# Minibinder substitutions against a Mesorhizobium DUF982 domain-containing protein

Target, a DUF982 domain-containing protein from Mesorhizobium: MKTDVSFDRPVSVALGPSKNVLVNVASANQAAEVLFTKWPNRRGPRHLEARKMVMAALEDLSQSAAARKAFVEAAEEADILVDAGDQ

Starting minibinder: NFEEELIENGLGKRMSVEEIMDLLRILARFLYRYFKRKGSVDEEEVRKSMYDDFYDLALLLDTDDEEEKKKAMKEFEKLVDKLIKKIIKELQ

Computed backbone of the complex, before any changes:
Amino acid sequence: MKTDVSFDRPVSVALGPSKNVLVNVASANQAAEVLFTKWPNRRGPRHLEARKMVMAALEDLSQSAAARKAFVEAAEEADILVDAGDQ
Amino acid sequence: NFEEELIENGLGKRMSVEEIMDLLRILARFLYRYFKRKGSVDEEEVRKSMYDDFYDLALLLDTDDEEEKKKAMKEFEKLVDKLIKKIIKELQ
Repeated sequence: MKTDVSFDRPVSVALGPSKNVLVNVASANQAAEVLFTKWPNRRGPRHLEARKMVMAALEDLSQSAAARKAFVEAAEEADILVDAGDQ
Repeated sequence: NFEEELIENGLGKRMSVEEIMDLLRILARFLYRYFKRKGSVDEEEVRKSMYDDFYDLALLLDTDDEEEKKKAMKEFEKLVDKLIKKIIKELQ
């Protein structure tokens, strides 16, 4: 059984205390790992929305675009977005 | 304030207790798989992730019914305890 939902395009974020670890996020599972275990201390409403949408996407493939969008917006909010992949 | 920002940005859709608990069950399954794959578990890290998400989602709760809230807290605590026991058992 498939337990992950792929994004149609990866999202690149900069993690770590000096934003020196580049991470490509290409699935709901990878997004959840970043959101729940590696997120910087700058948390706002879009971080909560991304957690909600990513959790929903882990159970429902039709939610992957919404989860990706919410993740991008959270990364912008936290100032860690490197490449949204939609340019 | 944070709650006002949620509402003003269209992010603050209110949630029922059951909707919140459904999301928390999904998080619990994700954390189970994550720590099982990792091969080790930090009980405090699991509790922190679950409790942080619970308290954040509770800000969106659509009820002021204290009895419903107490029941939800009890169910949540049981979920967290069961999750941790399941991970530890799997890693033995």

Every structure and effect described here was predicted, and none comes from a binding measurement.

## Leu57 to Met

Changing the binder's Leu57 to Met had a strongly negative predicted effect. From helix 3, leucine had rested against target Leu48 and Lys52, whereas methionine only grazed target Leu48 and Met55. Its flexible, unbranched chain may have filled this space less well. The starting design remained the running best.

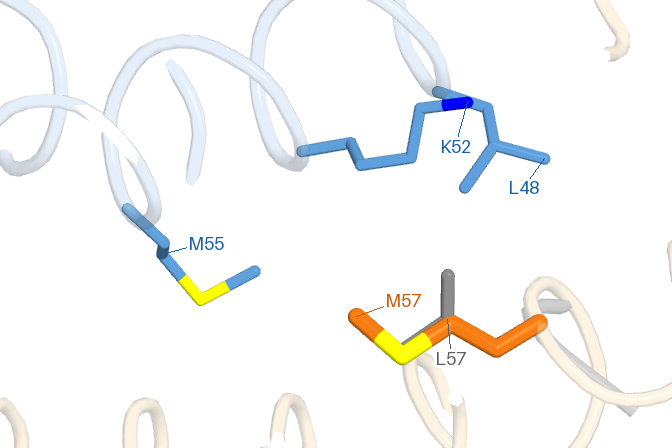
Leu57 to Met, with the old side chain gray, the new one orange, and target Leu48, Lys52 and Met55 blue. Dashes in these pictures mark polar contacts in a single prediction; the description keeps to bonds found in a majority of the models.

## Leu57 to Ala

With alanine there instead, the predicted effect was negative. Its methyl group hardly reached target Leu48, probably leaving leucine's space underfilled. The binder moved, gaining contact with target Phe36 but loosening around target Glu49, Met55 and Glu59.

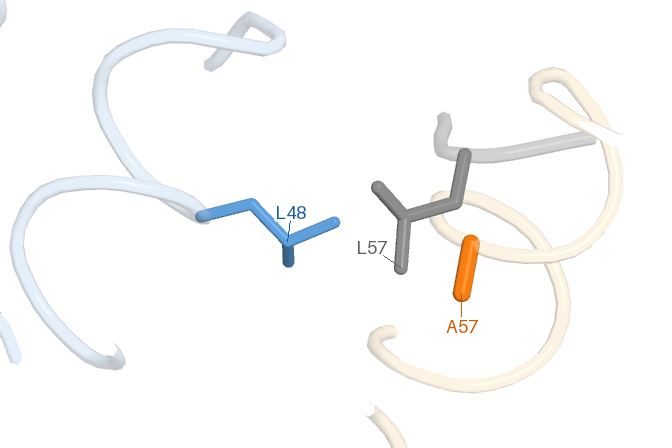
Leu57 to Ala near target Leu48, with the old binder overlaid on the new pose.

## Leu27 to Ile, Phe30 to Trp, Glu45 to Pro and Leu60 to Gln

The predicted effect of this variant was strongly negative, and it could not be placed reliably. Binder Leu27 had covered target Phe36, and binder Leu60 had met target Lys52. Altered packing or a proline in helix 3 could have been responsible, but no substitution was isolated.

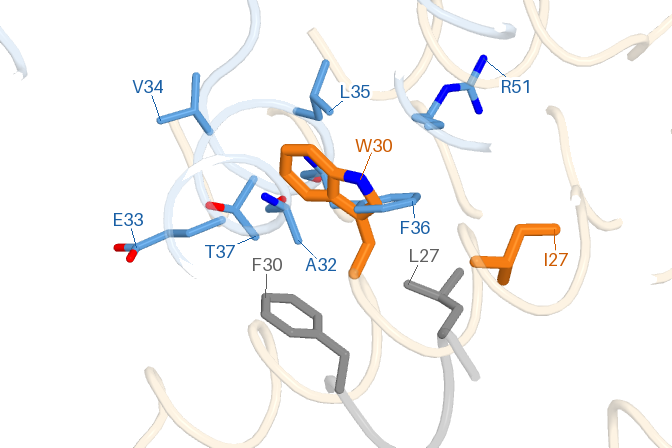
Phe30 to Trp and Leu27 to Ile, overlaid on the earlier pose near target Ala32, Glu33 and Phe36.

## Glu5 to Ala

This helix 1 substitution was negative in the prediction. Glutamate had only brushed target Pro45, and alanine made no lasting contact. The binder shifted, and its Phe2 and Leu6 both left that proline, suggesting that Glu5 helped position the helix.

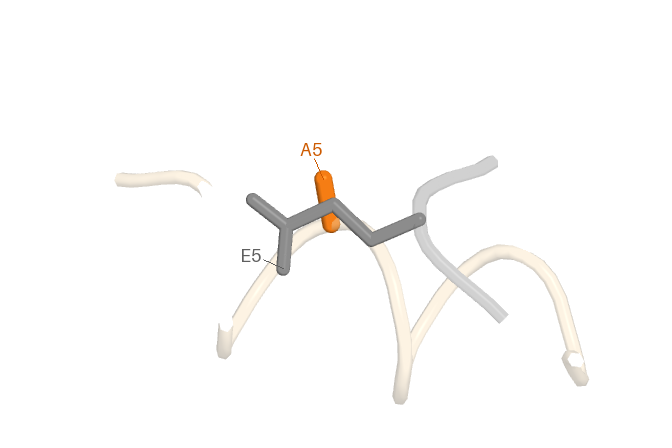
Glu5 to Ala, with the old binder overlaid on the new pose and no target residue close enough to draw.

## Asn9 to Glu, Arg29 to Leu, Phe30 to Met and Asp53 to Tyr

Together, these had a large negative predicted effect. The salt bridges from binder Arg29 to target Glu59 and from binder Asp53 to target Arg51 disappeared. In a shifted pose, binder Met30 left phenylalanine's site for target Phe36, Arg51, Lys52 and Met55. The lost charge pairs and the displacement may both have contributed.

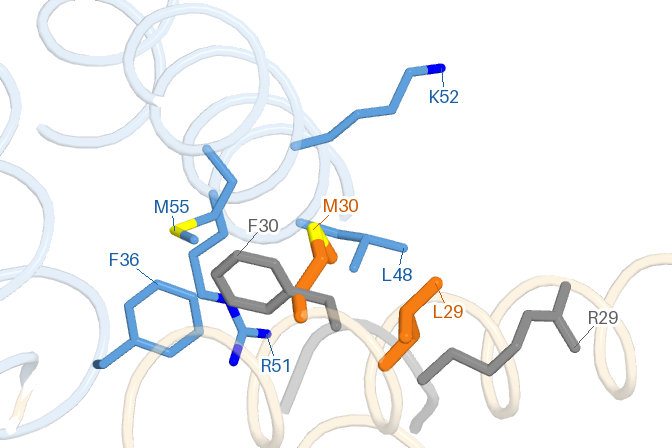
Phe30 to Met and Arg29 to Leu near target Phe36, Arg51 and Met55, with the old binder overlaid on the new pose.

## Leu11 to Ile, Phe30 to Tyr, Arg37 to Lys and Glu45 to Asp

The predicted effect was negative. Binder Leu11, in a loop, had spanned target Pro45, Arg46 and Glu49, but isoleucine kept only the proline. As the binder moved, its Tyr30 traded target Asn29 and Leu58 for Phe36 and Met55. Small chemical changes had together rearranged the interface.

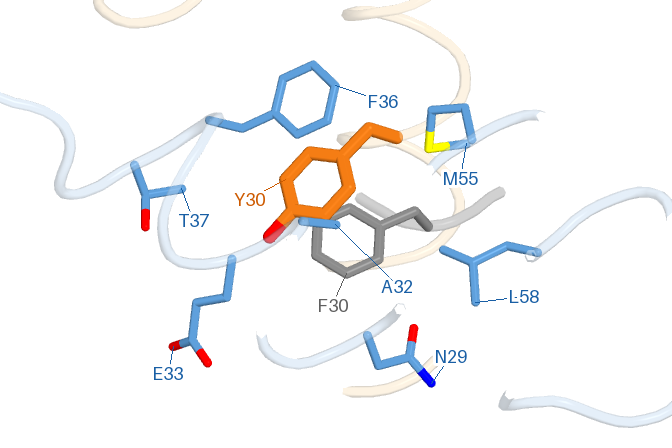
Phe30 to Tyr among target Ala32, Glu33, Phe36 and Met55.

## Ile26 to Pro, Arg33 to Ile, Glu45 to Gln and Leu60 to Ala

This set had a sharply negative predicted effect and gave no dependable binding arrangement. Binder Ile26 had lain against target Met55, Leu58 and Glu59. Proline lacks the backbone NH that a helix needs, so distortion of helix 2 was one plausible cause.

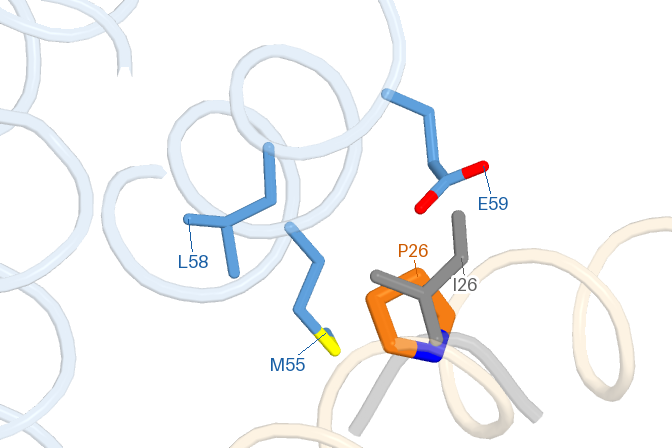
Ile26 to Pro, overlaid on the earlier pose near target Met55, Leu58 and Glu59.

## Leu11 to Ile, Leu23 to Arg, Phe30 to Pro and Leu57 to Phe

Here the predicted effect was strongly negative, and the binder's position was uncertain. Proline replaced a helix 2 ring that had touched target Asn29, Ala32, Glu33 and Leu58. Arginine added positive charge where binder Leu23 had met target Lys52 and Met55. Either could have been disruptive.

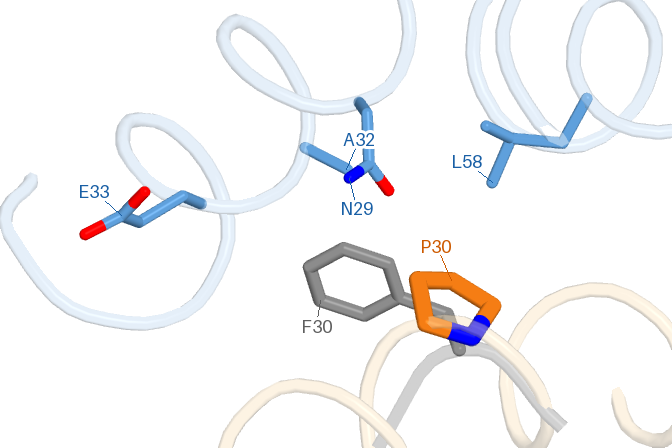
Phe30 to Pro, overlaid on the earlier pose near target Asn29, Ala32, Glu33 and Leu58.

## Arg33 to Met

A large negative predicted effect followed this helix 2 substitution. Neither side chain touched the target consistently, so direct contacts did not explain it. The binder did move, with its Phe2 losing target Pro45 and its Phe30 losing target Leu58.

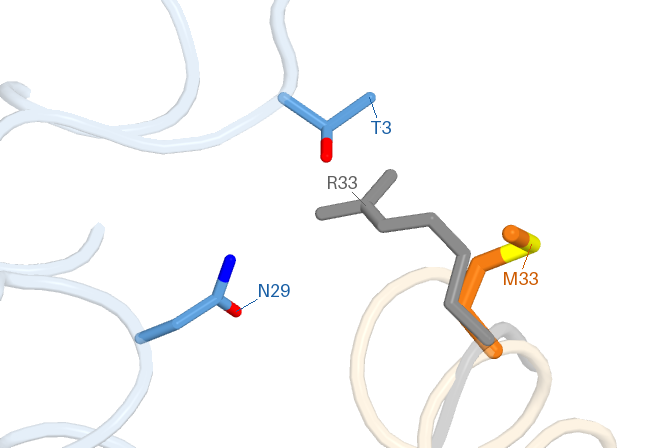
Arg33 to Met near target Thr3 and Asn29.

## Phe2 to Tyr, Glu45 to Lys, Asp56 to Glu and Leu57 to Lys

The combined predicted effect was negative. Binder Glu56 formed salt bridges with target Arg43 and Arg51, and binder Lys45 hydrogen-bonded to the backbone of target Thr37. However, binder positions 56 and 57 both stopped packing against target Leu48, and the new Lys57 sat near positively charged target Arg51. The polar gains apparently did not cover these costs.

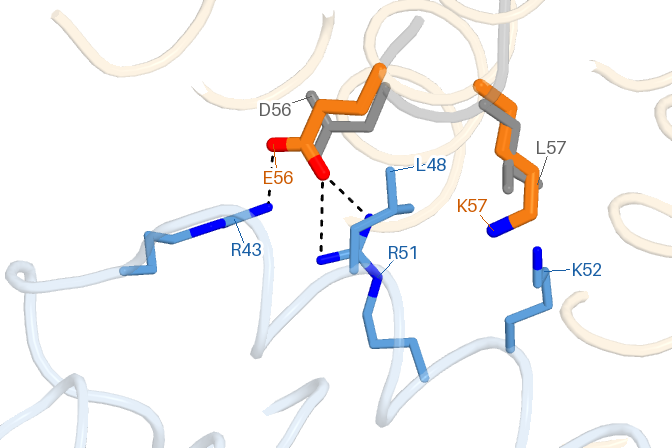
Asp56 to Glu and Leu57 to Lys near target Arg43, Leu48, Arg51 and Lys52.

## Ile26 to Met

Methionine at this helix 2 position had a negative predicted effect. In a shifted pose, it kept target Met55 but lost Leu58 and Glu59. Isoleucine's compact, branched shape probably suited that surface better.

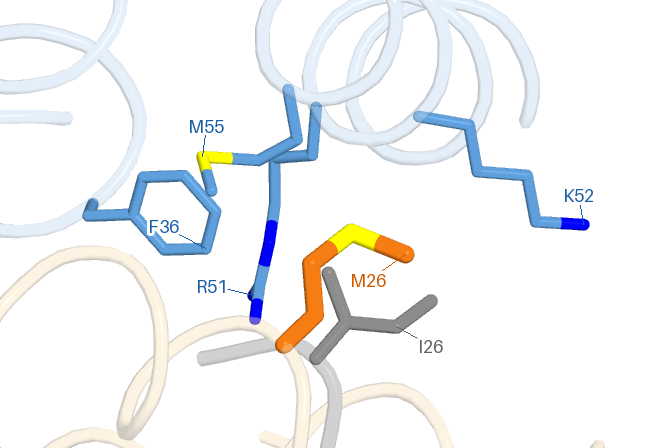
Ile26 to Met near target Phe36 and Met55, with the old binder overlaid on the new pose.

## Phe2 to Lys, Asn9 to Thr, Glu45 to Lys and Leu57 to Arg

The predicted effect was roughly neutral, and the running best was kept. Binder Arg57 approached the like charge of target Arg51 but, unlike the earlier lysine, still lay against target Leu48. Binder Lys2 exchanged the ring's packing for a hydrogen bond to the backbone of target Arg43, also near a like charge. Gains and losses may have cancelled.

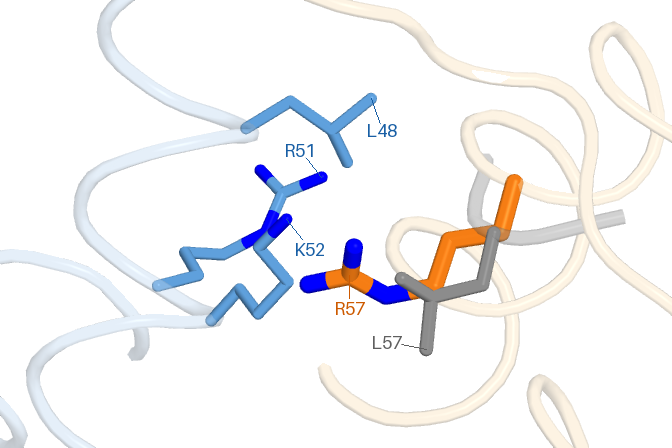
Leu57 to Arg near target Leu48, Arg51 and Lys52.

## Asp52 to Leu

Leucine in place of this helix 3 aspartate was negative in the prediction. Aspartate had skimmed target Arg51, while leucine leaned against target Arg43. A purely hydrophobic side chain may have been a poor match for these charged surroundings.

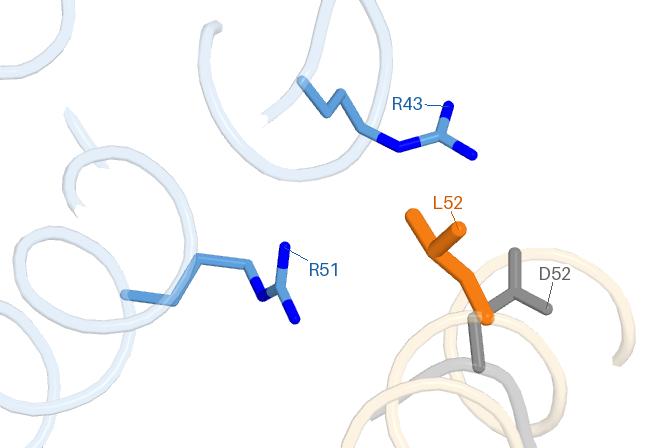
Asp52 to Leu near target Arg43 and Arg51.

## Leu6 to Ile, Leu23 to Trp, Ile26 to Phe and Arg29 to Ala

For this variant, the predicted effect was strongly negative. Binder Trp23 reached target Arg51 as well as Lys52 and Met55, but binder Phe26 missed target Leu58, and binder Ala29 could not pair with target Glu59. Two larger rings may have crowded the surface, though the lost salt bridge was also a candidate.

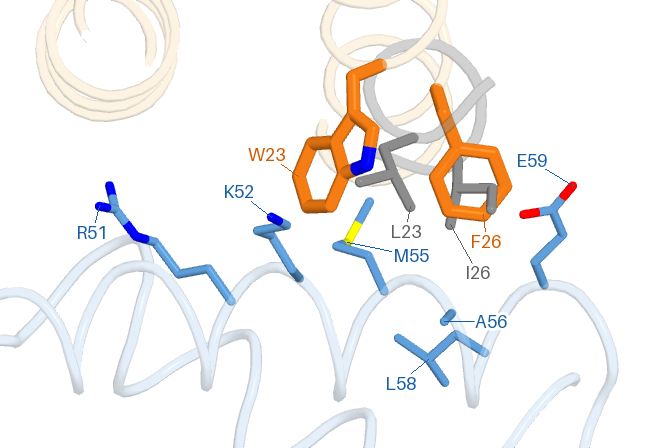
Leu23 to Trp and Ile26 to Phe near target Arg51, Lys52, Met55, Leu58 and Glu59.

## Tyr34 to Asp

The predicted effect of this substitution was large and negative. From helix 2, tyrosine had covered target Glu33 and Thr37. Aspartate held neither, and the binder moved. It was probably too short, and its charge may have been unwelcome near that glutamate.

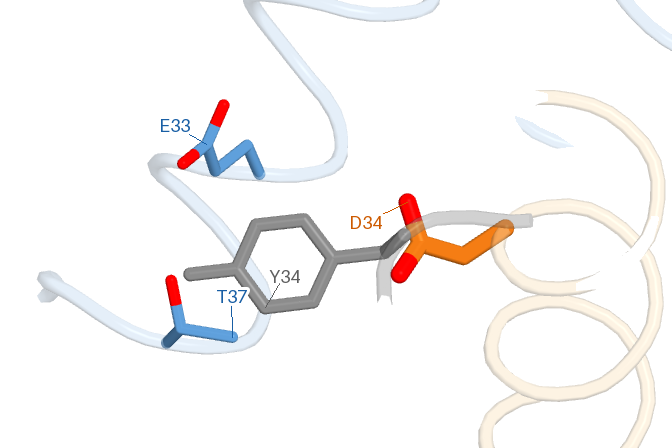
Tyr34 to Asp near target Glu33 and Thr37.

## Asp52 to Asn

Asparagine had an essentially neutral predicted effect and was not carried forward. It contacted target Arg43, as leucine had, though the binder adopted a different pose. The comparison suggested that polarity mattered more here than negative charge.

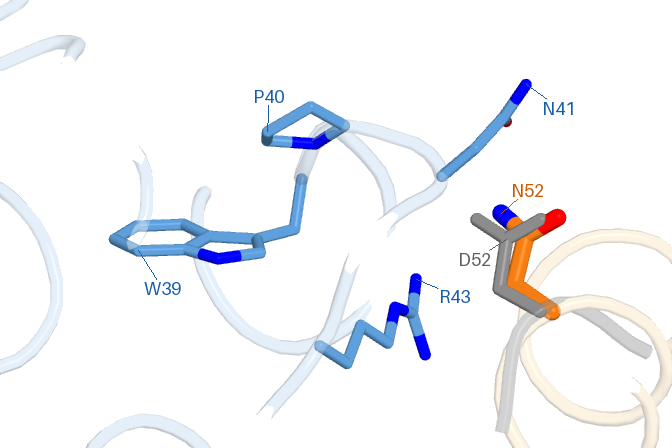
Asp52 to Asn near target Trp39, Pro40, Asn41 and Arg43, with the old binder overlaid on the new pose.

## Asp53 to Thr

This helix 3 substitution had a strongly positive predicted effect and became the running best. Aspartate had touched target Phe36 while forming a salt bridge with target Arg51. Threonine kept the ring contact and hydrogen-bonded to the arginine instead.

Holding a carboxylate against an aromatic ring carries a cost in lost hydration. Threonine, small and neutral with both a methyl and a hydroxyl, plausibly suited both neighbours. The gain came despite binder Leu60 losing target Lys52.

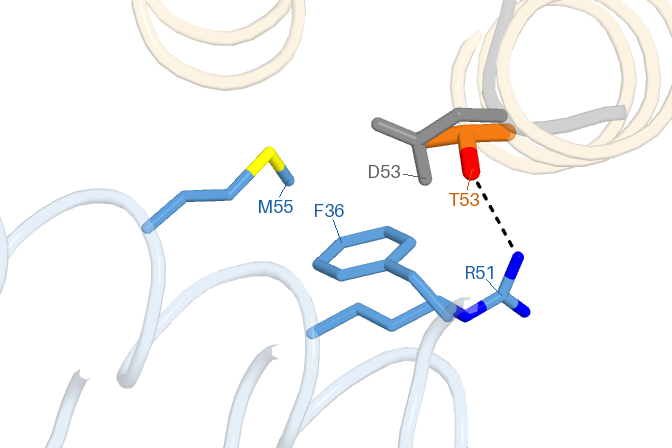
Asp53 to Thr among target Phe36, Arg51 and Met55.

## Asp22 to Asn

Added to the Thr53 design, this substitution was about neutral in the prediction and was not kept. Neither side chain at this helix 2 position engaged the target consistently, so its charge seemed to matter little.

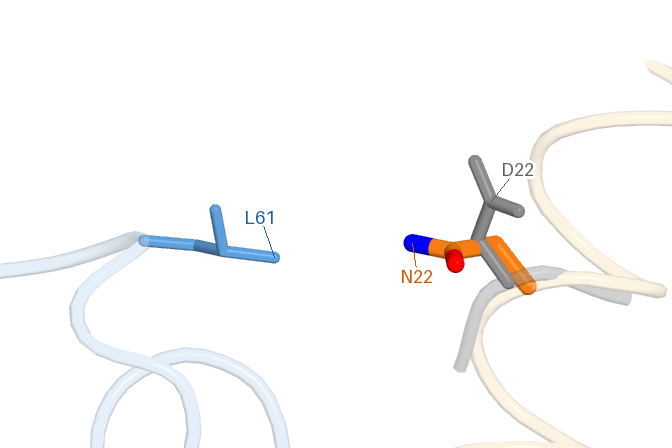
Asp22 to Asn near target Leu61.

## Asn9 to Ser, Phe30 to Trp, Ser49 to Ile and Ile88 to Val

On the Thr53 design, the predicted effect was positive, and this variant became the running best. Binder Trp30 retained phenylalanine's contacts with target Ala32, Glu33 and Leu58, reached target Phe36 and hydrogen-bonded to target Asn29. Binder Ile49 swapped serine's hydrogen bond to the backbone of target Phe36 for packing against that residue. Binder Ser9 lost asparagine's contact with target Arg46, and binder Val88 stayed clear of the target.

Fuller coverage of target Phe36 was a reasonable explanation, but no single substitution could be credited. Trp30 had also appeared in an earlier, strongly negative combination.

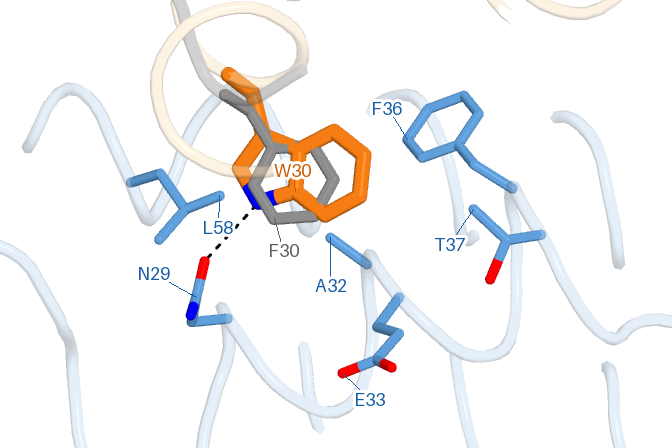
Phe30 to Trp among target Asn29, Ala32, Glu33, Phe36 and Leu58.

## What this target wants from a binder

The overall best design carried Asn9 to Ser, Phe30 to Trp, Ser49 to Ile, Asp53 to Thr and Ile88 to Val. Its predicted effect relative to the start was strongly positive, and its interface was modelled confidently.

Final sequence: NFEEELIESGLGKRMSVEEIMDLLRILARWLYRYFKRKGSVDEEEVRKIMYDTFYDLALLLDTDDEEEKKKAMKEFEKLVDKLIKKIVKELQ

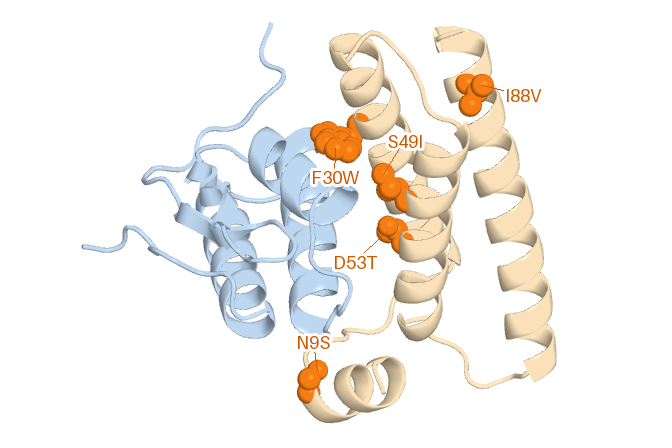
The final complex, with the target pale blue, the binder pale orange and side chains that differ from the start as orange spheres.

The predictions favored hydrophobic cover for target Phe36, supplied by binder Leu27, Trp30 and Ile49. They also favored branched aliphatic side chains at binder Ile26, against target Met55, and binder Leu57, against target Leu48 and Lys52. Binder Tyr34 provided a ring over target Glu33 and Thr37, while binder Phe2, Leu6 and Leu11 gathered around target Pro45.

The clearest single gain came from a small, neutral hydrogen-bonding residue, binder Thr53, beside target Arg51. Charge pairs remained from binder Asp56 to target Arg43 and Arg51, from binder Arg29 to target Glu59, and from binder Glu5 to target Arg42.

The predictions disfavored methionine at binder positions 26, 33 and 57, alanine at 5 and 57, aspartate at 34 and leucine at 52. Helical prolines and removal of binder Arg29 also looked risky, although these appeared only in combinations.